Tuning a minibinder against a flavin reductase-like protein

The target is a flavin reductase-like protein from Actinomycetes: MTTTAPNPLLGEDFRRAFRGYPAGVAIITAQGAAGPVGITSSSVASISADPAVLGFSLQALRGSAAEIAVASSVLVHLLTADNVALARRFAASGNTRFGVDTAWSTLGSGEPLLHDTGTVLRCTPLTRTEVGQALVVTAAVTEIHDAESLAAPLVYQNRSYHCVSAWTALP

The starting design is a helical minibinder of 68 residues: NEEFDRELERLVRELEEYGRERLAERKVQRYEELKKRGASDERFENFLVFIRGTVKILRERAEARRRQ

Backbone model:
Amino acid sequence: MTTTAPNPLLGEDFRRAFRGYPAGVAIITAQGAAGPVGITSSSVASISADPAVLGFSLQALRGSAAEIAVASSVLVHLLTADNVALARRFAASGNTRFGVDTAWSTLGSGEPLLHDTGTVLRCTPLTRTEVGQALVVTAAVTEIHDAESLAAPLVYQNRSYHCVSAWTALP
Amino acid sequence: NEEFDRELERLVRELEEYGRERLAERKVQRYEELKKRGASDERFENFLVFIRGTVKILRERAEARRRQ
Repeated sequence: MTTTAPNPLLGEDFRRAFRGYPAGVAIITAQGAAGPVGITSSSVASISADPAVLGFSLQALRGSAAEIAVASSVLVHLLTADNVALARRFAASGNTRFGVDTAWSTLGSGEPLLHDTGTVLRCTPLTRTEVGQALVVTAAVTEIHDAESLAAPLVYQNRSYHCVSAWTALP
Repeated sequence: NEEFDRELERLVRELEEYGRERLAERKVQRYEELKKRGASDERFENFLVFIRGTVKILRERAEARRRQ
């Protein structure tokens, strides 16, 4: 691996490039030391189907992200168009994510489940790789739960939320 | 254990009564699939939590329609 000198203009260009790149939106939840934690993520990716493995990144290891980084099990909620308010709640700092306005329950296995979302994947981390201030996590998928919301999948692009449907499909 | 089994059976029966709702139909089909595959107790316990949430959503939708 070759180290290069810092380039602050490259970091800005990088952020601009990925701002335009559409991404699916998820919320990752875990049981933390002081209660349930969760964060909105646009970095969830399919890695392998057999074995079933997904990956995601955690950009800063503070607060909820730090708890998720060390959790032995997490839930990944793939969000739908009905979940924009939920996505904003779990992305914003300084709010109560698991308060009275959030519909959630604890699974028998201990993880906090958010209701009325898309597909939910129960995951056990496999690898945790530090890259600068970020952590890249791969995780085995051990359970898949069918969506409670049947709305279109949620997409984030250019700082806005969007959805896709059969009407936007290209031949 | 026995309490979980009774609650799961009751909630699945309630879902069957919403049978024309796609959400209910999908959850009943998933329950039947889990039974056919002989899923572990842990998977059924997690599924029960998921099903409680689904039933609550459907009850709230049904109640909202009655208020119109």

The site combines strands and loops of the target. It offers hydrophobic L107, L113 and V120, a loop at G108 and S109, charged D116 and R122, and an acid-rich stretch from E143 to E148. The binder meets it with its second and third helices. All structures and binding changes here come from computer prediction, not from laboratory measurement.

Do the binder replacements L23Y, V49F, F50L and I57K make association with the target less stable? Yes, it is predicted to be far less stable, and the starting design remains the running best. Originally, binder L23 rests on target E148, V49 on L107, F50 on L113, V120 and H145, and I57 on D116 and E148. The variant cannot be placed reliably, so its contacts offer no explanation.

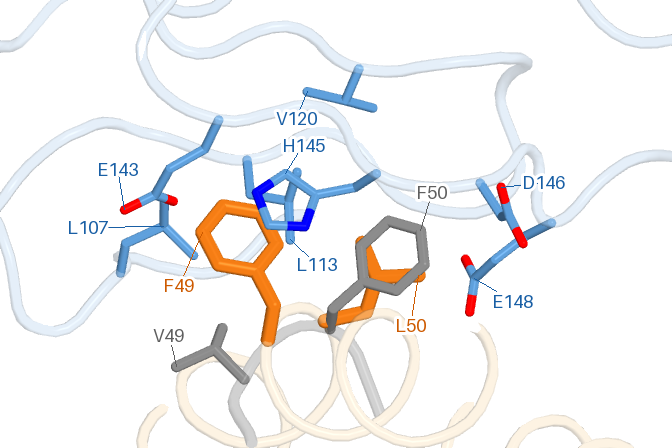
Binder replacements F50L and V49F near target L107, L113, V120 and H145, with old side chains gray, new ones orange and target residues blue. These views use one predicted model apiece and draw its polar contacts as dashes; some don't hold up in repeat predictions, and the text doesn't count them.

How does E60R affect recognition of the target? Predicted recognition improves, making this the running best. On the third helix, binder E60 has no lasting contact, while R60 just grazes target A103. Elsewhere, binder R20 and K27 engage target E148, though some contacts disappear, including binder R26 against target L150. Reversing the charge may suit this acidic site.

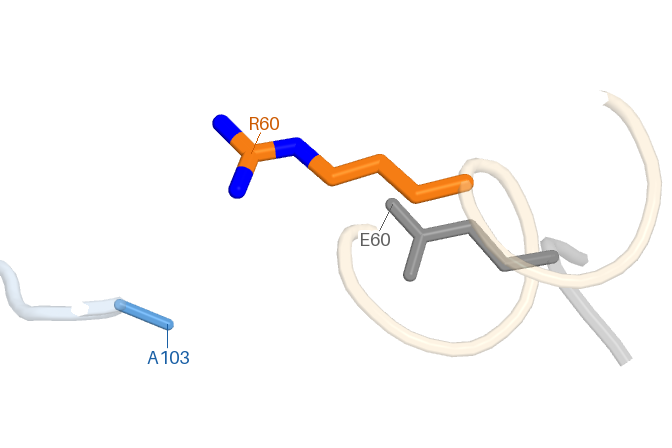
Binder replacement E60R beside target A103.

After R26Y, E45L, F47V and R61D, how well does the design bind? Much less well, by prediction, so the round is discarded. In the running best, binder R26, E45 and F47 only brush the target, while R61 forms a salt bridge with target D116. An aspartate could repel D116, but the variant has no dependable placement to support that idea.

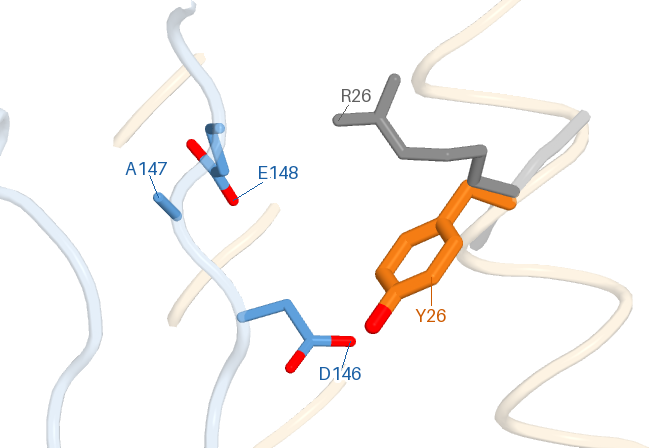
Binder replacement R26Y, laid onto the earlier pose, near target D146, A147 and E148.

Do R26Q, R30K, F50N and R61G destabilise the association? Yes, severely in the prediction, which finds no convincing complex, and the running best stands. Binder F50 had nestled against target L107, L113, V120 and H145, a largely hydrophobic patch that polar asparagine probably suits poorly. Glycine also removes the charge that paired with target D116.

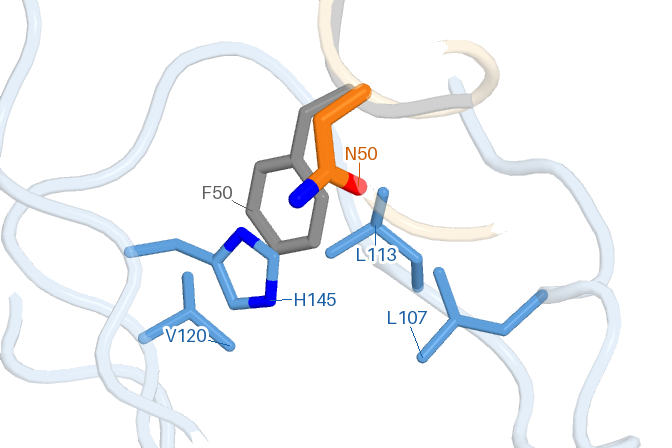
Binder replacement F50N, overlaid on the earlier pose, with target L107, L113, V120 and H145.

What do L23V, N46F and R61P do to recognition? Predicted recognition suffers greatly, the binder's position becomes uncertain, and none is kept. Binder N46 had hydrogen bonded to the target backbone at G108 and S109 and to the side chains of S109 and E143. A phenyl ring cannot make those bonds, and proline may also distort the third helix.

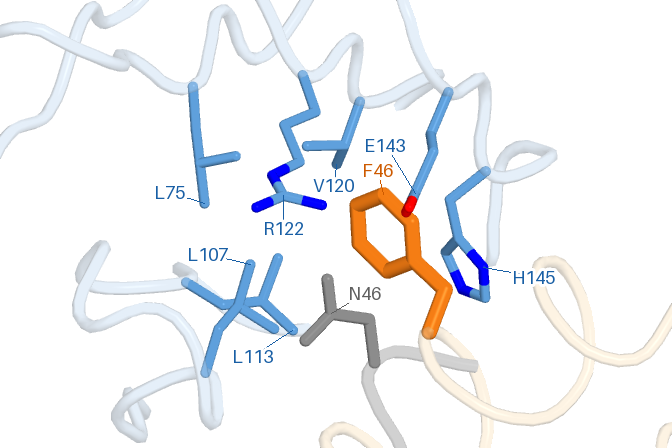
Binder replacement N46F among target L107, R122, E143 and H145.

With E42H, V49M and F50P, how well does the design bind? It is expected to bind far less well, with no trustworthy arrangement, so the running best stays. Binder E42 had formed a salt bridge with target R122, which histidine is unlikely to preserve. Proline removes the ring covering the hydrophobic patch and may bend the helix.

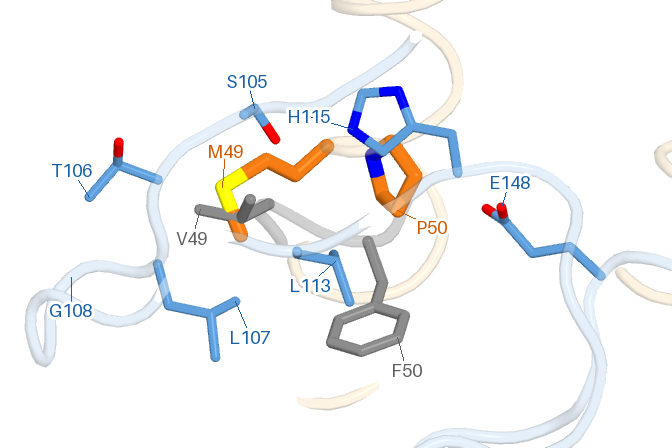
Binder replacements F50P and V49M near target L107, L113 and H115.

Is the association less stable with T54K, I57K and R61H? Yes, computed stability falls sharply, and the round is dropped. Before, binder T54 hydrogen bonds to target E148, while I57 and R61 meet target D116. Lysines might seem suited to these acids, yet no reliable complex emerges, suggesting that positive charge alone is not enough.

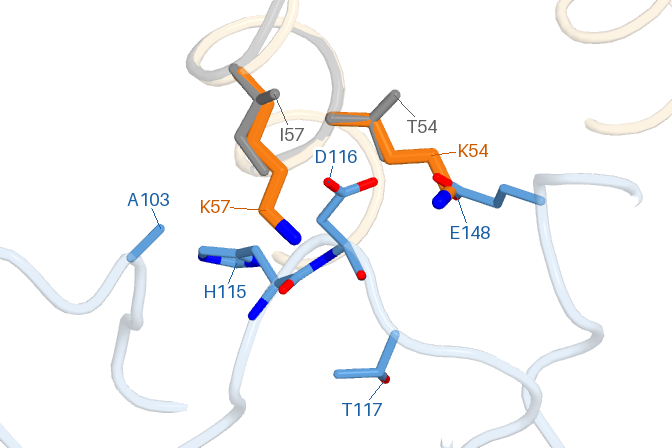
Binder replacements T54K and I57K, laid onto the earlier pose, near target D116 and E148.

How does recognition respond to R20P, N46Q, G53L and I57S? It suffers badly in the prediction, leaving the placement unresolved and the running best unchanged. Glutamine keeps the amide of binder N46 but may be too long for its bonds to the target loop. Leucine may also crowd target H115, which binder G53 only skims.

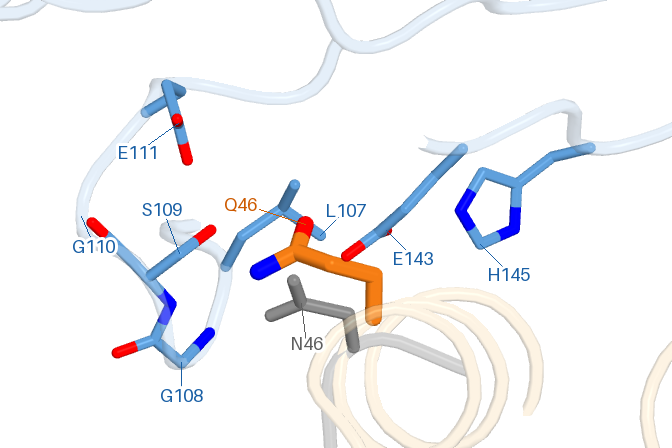
Binder replacement N46Q, overlaid on the earlier pose, beside target G108, S109 and E143.

After R30K, R43Y and R67A, how well does the design bind? Better than before, by prediction, and all three enter the running best. Binder R43 lay against target E143; Y43 keeps that contact, adds H145 and hydrogen bonds to the I144 backbone, plausibly using both ring and hydroxyl. Binder position 30 trades a faint touch on target I144 for a salt bridge with D146, while position 67 makes no stable contact either way. The credit cannot be divided.

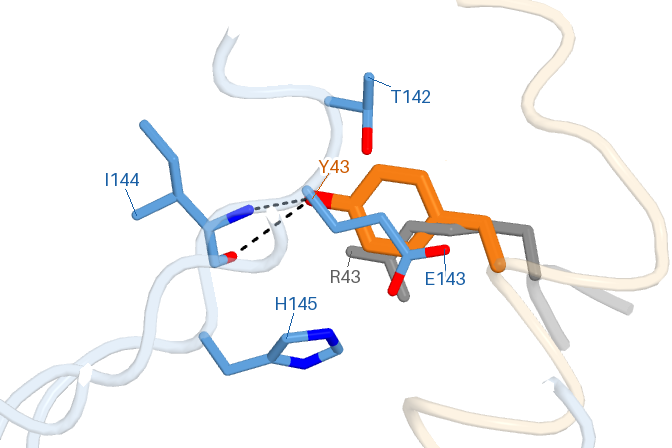
Binder replacement R43Y with target E143, I144 and H145.

Does N46M alone make the association less stable? Yes, predicted stability drops steeply, and N46 stays. Methionine could plausibly lie against target L107 but cannot reproduce the amide's hydrogen bonds to G108, S109 and E143. No credible complex forms, and here the loss traces to one position.

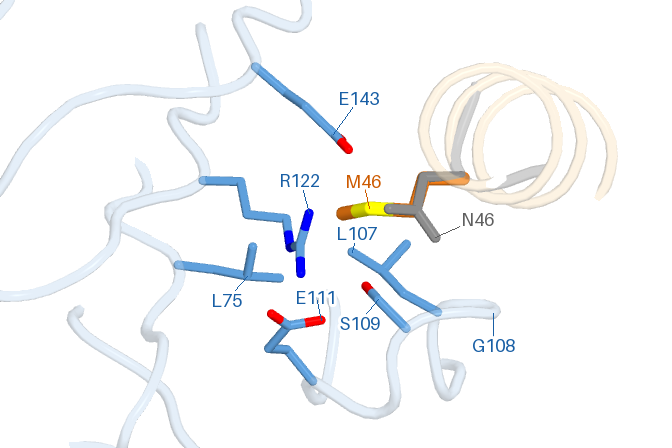
Binder replacement N46M, laid onto the earlier pose, near target L107, G108, S109 and E143.

What is the effect of L23F, K30R and E42N on recognition? Modelled recognition is far poorer, so these are set aside. Binder L23 had leaned on target E148, with K30 paired to D146 and E42 to R122. Neutral asparagine cannot keep that last salt bridge, although without a firm placement the cause remains open.

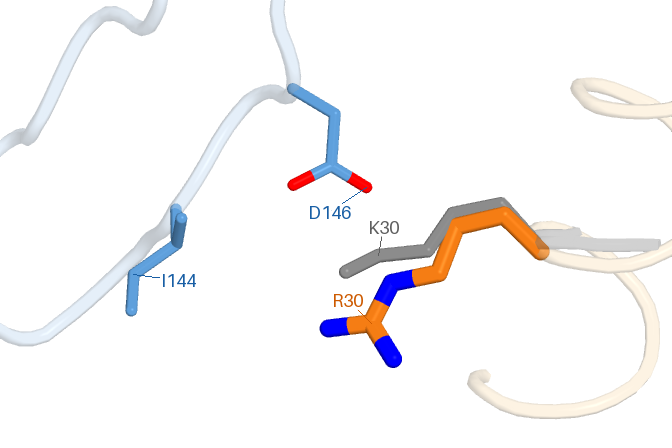
Binder replacement K30R, overlaid on the earlier pose, beside target I144 and D146.

How well does the design bind after K27V, Y43Q and F50V? Much more weakly, the prediction says, and the running best holds. Binder V27 loses the salt bridge to target E148, Q43 scarcely reaches E143, and V50 keeps L113 and H145 but loses L107 and V120. The target's salt bridges at D146 and R122 go too, suggesting a general loosening.

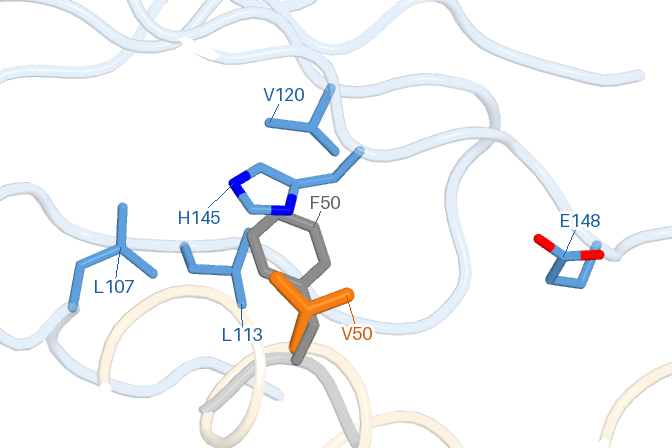
Binder replacement F50V facing target L107, L113, V120 and H145.

Do R20L, R26E and F47N weaken the association? Yes, by a large predicted margin, so none carries forward. Binder N47 gains a hydrogen bond to target H145, which F47 only brushed. However, binder L20 loses the bond to the target's E148 backbone, and E26 loses its light contacts. Removing two arginines near an acidic loop may outweigh the gain.

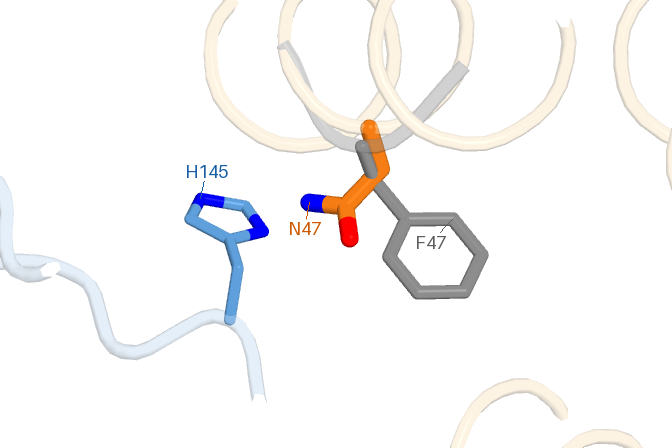
Binder replacement F47N beside target H145.

How do L23E, Y43L and F50V change recognition? Predicted recognition suffers heavily, and the running best is retained. Binder L43 holds only target E143, and V50 again covers less of the hydrophobic patch. Binder E23 still lies against target E148, perhaps unfavorably given their like charges, while R20 and K27 let go of it.

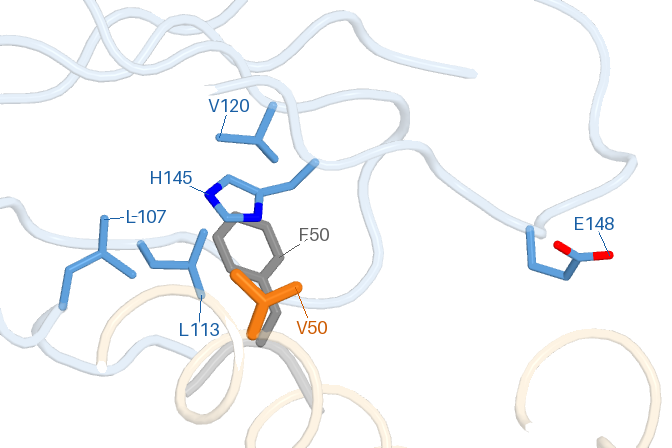
Binder replacement F50V with target L107, L113, V120, H145 and E148.

After K27D, E42R and F50W, how strong is binding? It is expected to be far weaker, so the round is discarded. Binder D27 loses target E148, and R42 puts a positive charge beside its former partner, target R122. Binder W50 reaches target D146 but leaves L107 and V120. New contacts from binder R20 and R26 apparently cannot compensate.

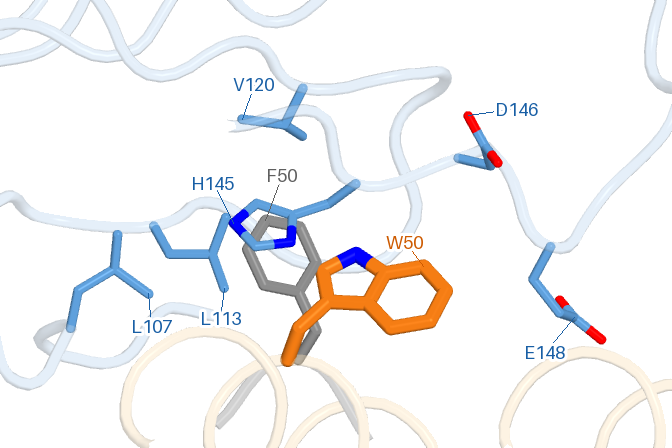
Binder replacement F50W among target L107, L113, V120, H145 and D146.

Do Y43K, N46R and V49I make the association less stable? Yes, far less stable in the prediction, with no clear docking position, and the running best is unchanged. Losing both the tyrosine against target H145 and the asparagine bonded to the S109 loop is a likely cause. The effect of isoleucine cannot be separated here.

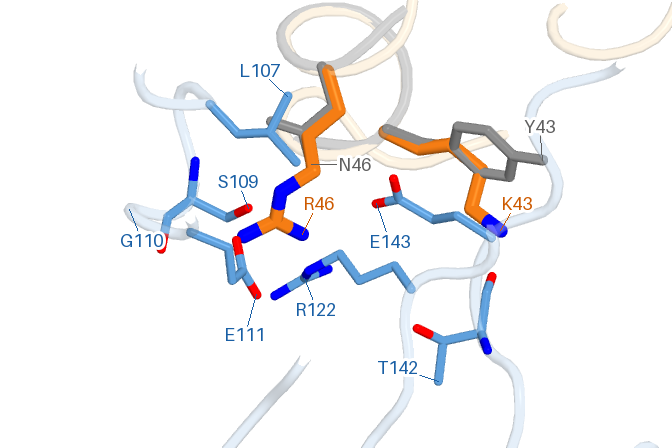
Binder replacements N46R and Y43K, laid onto the earlier pose, near target S109, R122 and E143.

What happens to recognition with V49I, I57V, R59K and R61K? Predicted recognition improves, and all four join the running best. Binder I49 still rests on target L107, V57 keeps H115 and D116 while leaving A103, K61 preserves the D116 salt bridge, and position 59 still has no regular partner. Binder R26 takes over target E148 from R20 and K27, and K27 bonds to the D146 backbone. These conservative replacements may refine the fit, but the contacts single out none of them.

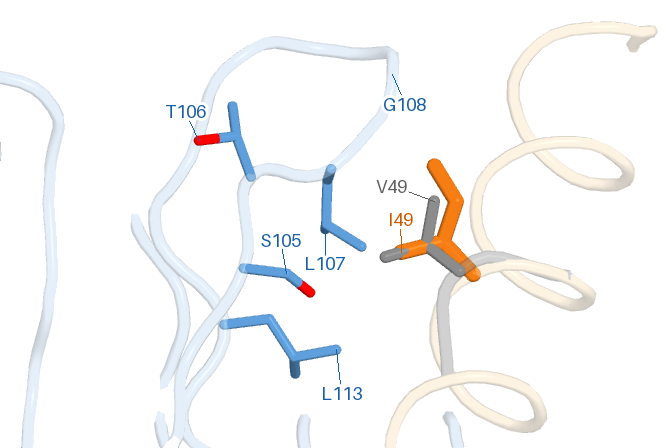
Binder replacement V49I near target T106, L107 and G108.

The best design overall carries R30K, R43Y, V49I, I57V, R59K, E60R, R61K and R67A. It is predicted to bind far better than the start, with a confidently modelled interface: NEEFDRELERLVRELEEYGRERLAERKVQKYEELKKRGASDEYFENFLIFIRGTVKVLKRKAEARRAQ

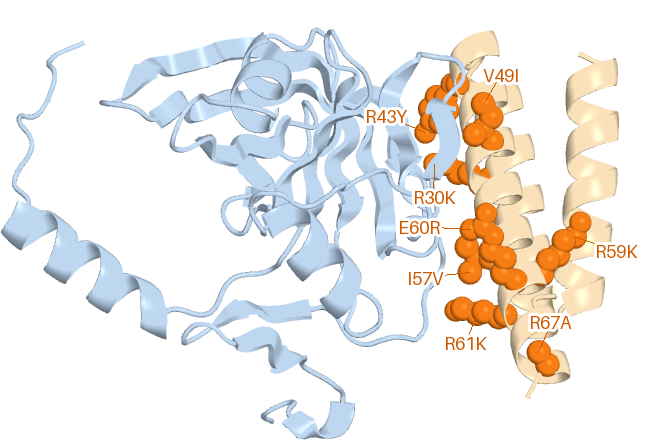
The final complex, with the target pale blue, the binder pale orange and side chains that differ from the start as orange spheres.

The predictions favor an interface centred on the binder's third helix. The clearest preference is asparagine at binder position 46, hydrogen bonding to target G108, S109 and E143. Evidence from combined replacements also favors binder F50 on the hydrophobic patch, Y43 along target E143 to H145, and branched hydrophobic side chains at 49 and 57, against target L107 and H115 respectively.

Around this core, the predictions favor complementary charges: binder E42 for target R122, lysine or arginine at 61 for D116, basic residues on the second helix for D146 and E148, and arginine over glutamate at binder position 60. They disfavor replacing N46, and also designs that resize F50, put proline in the third helix or bring like charges together, though those changes appear only alongside others.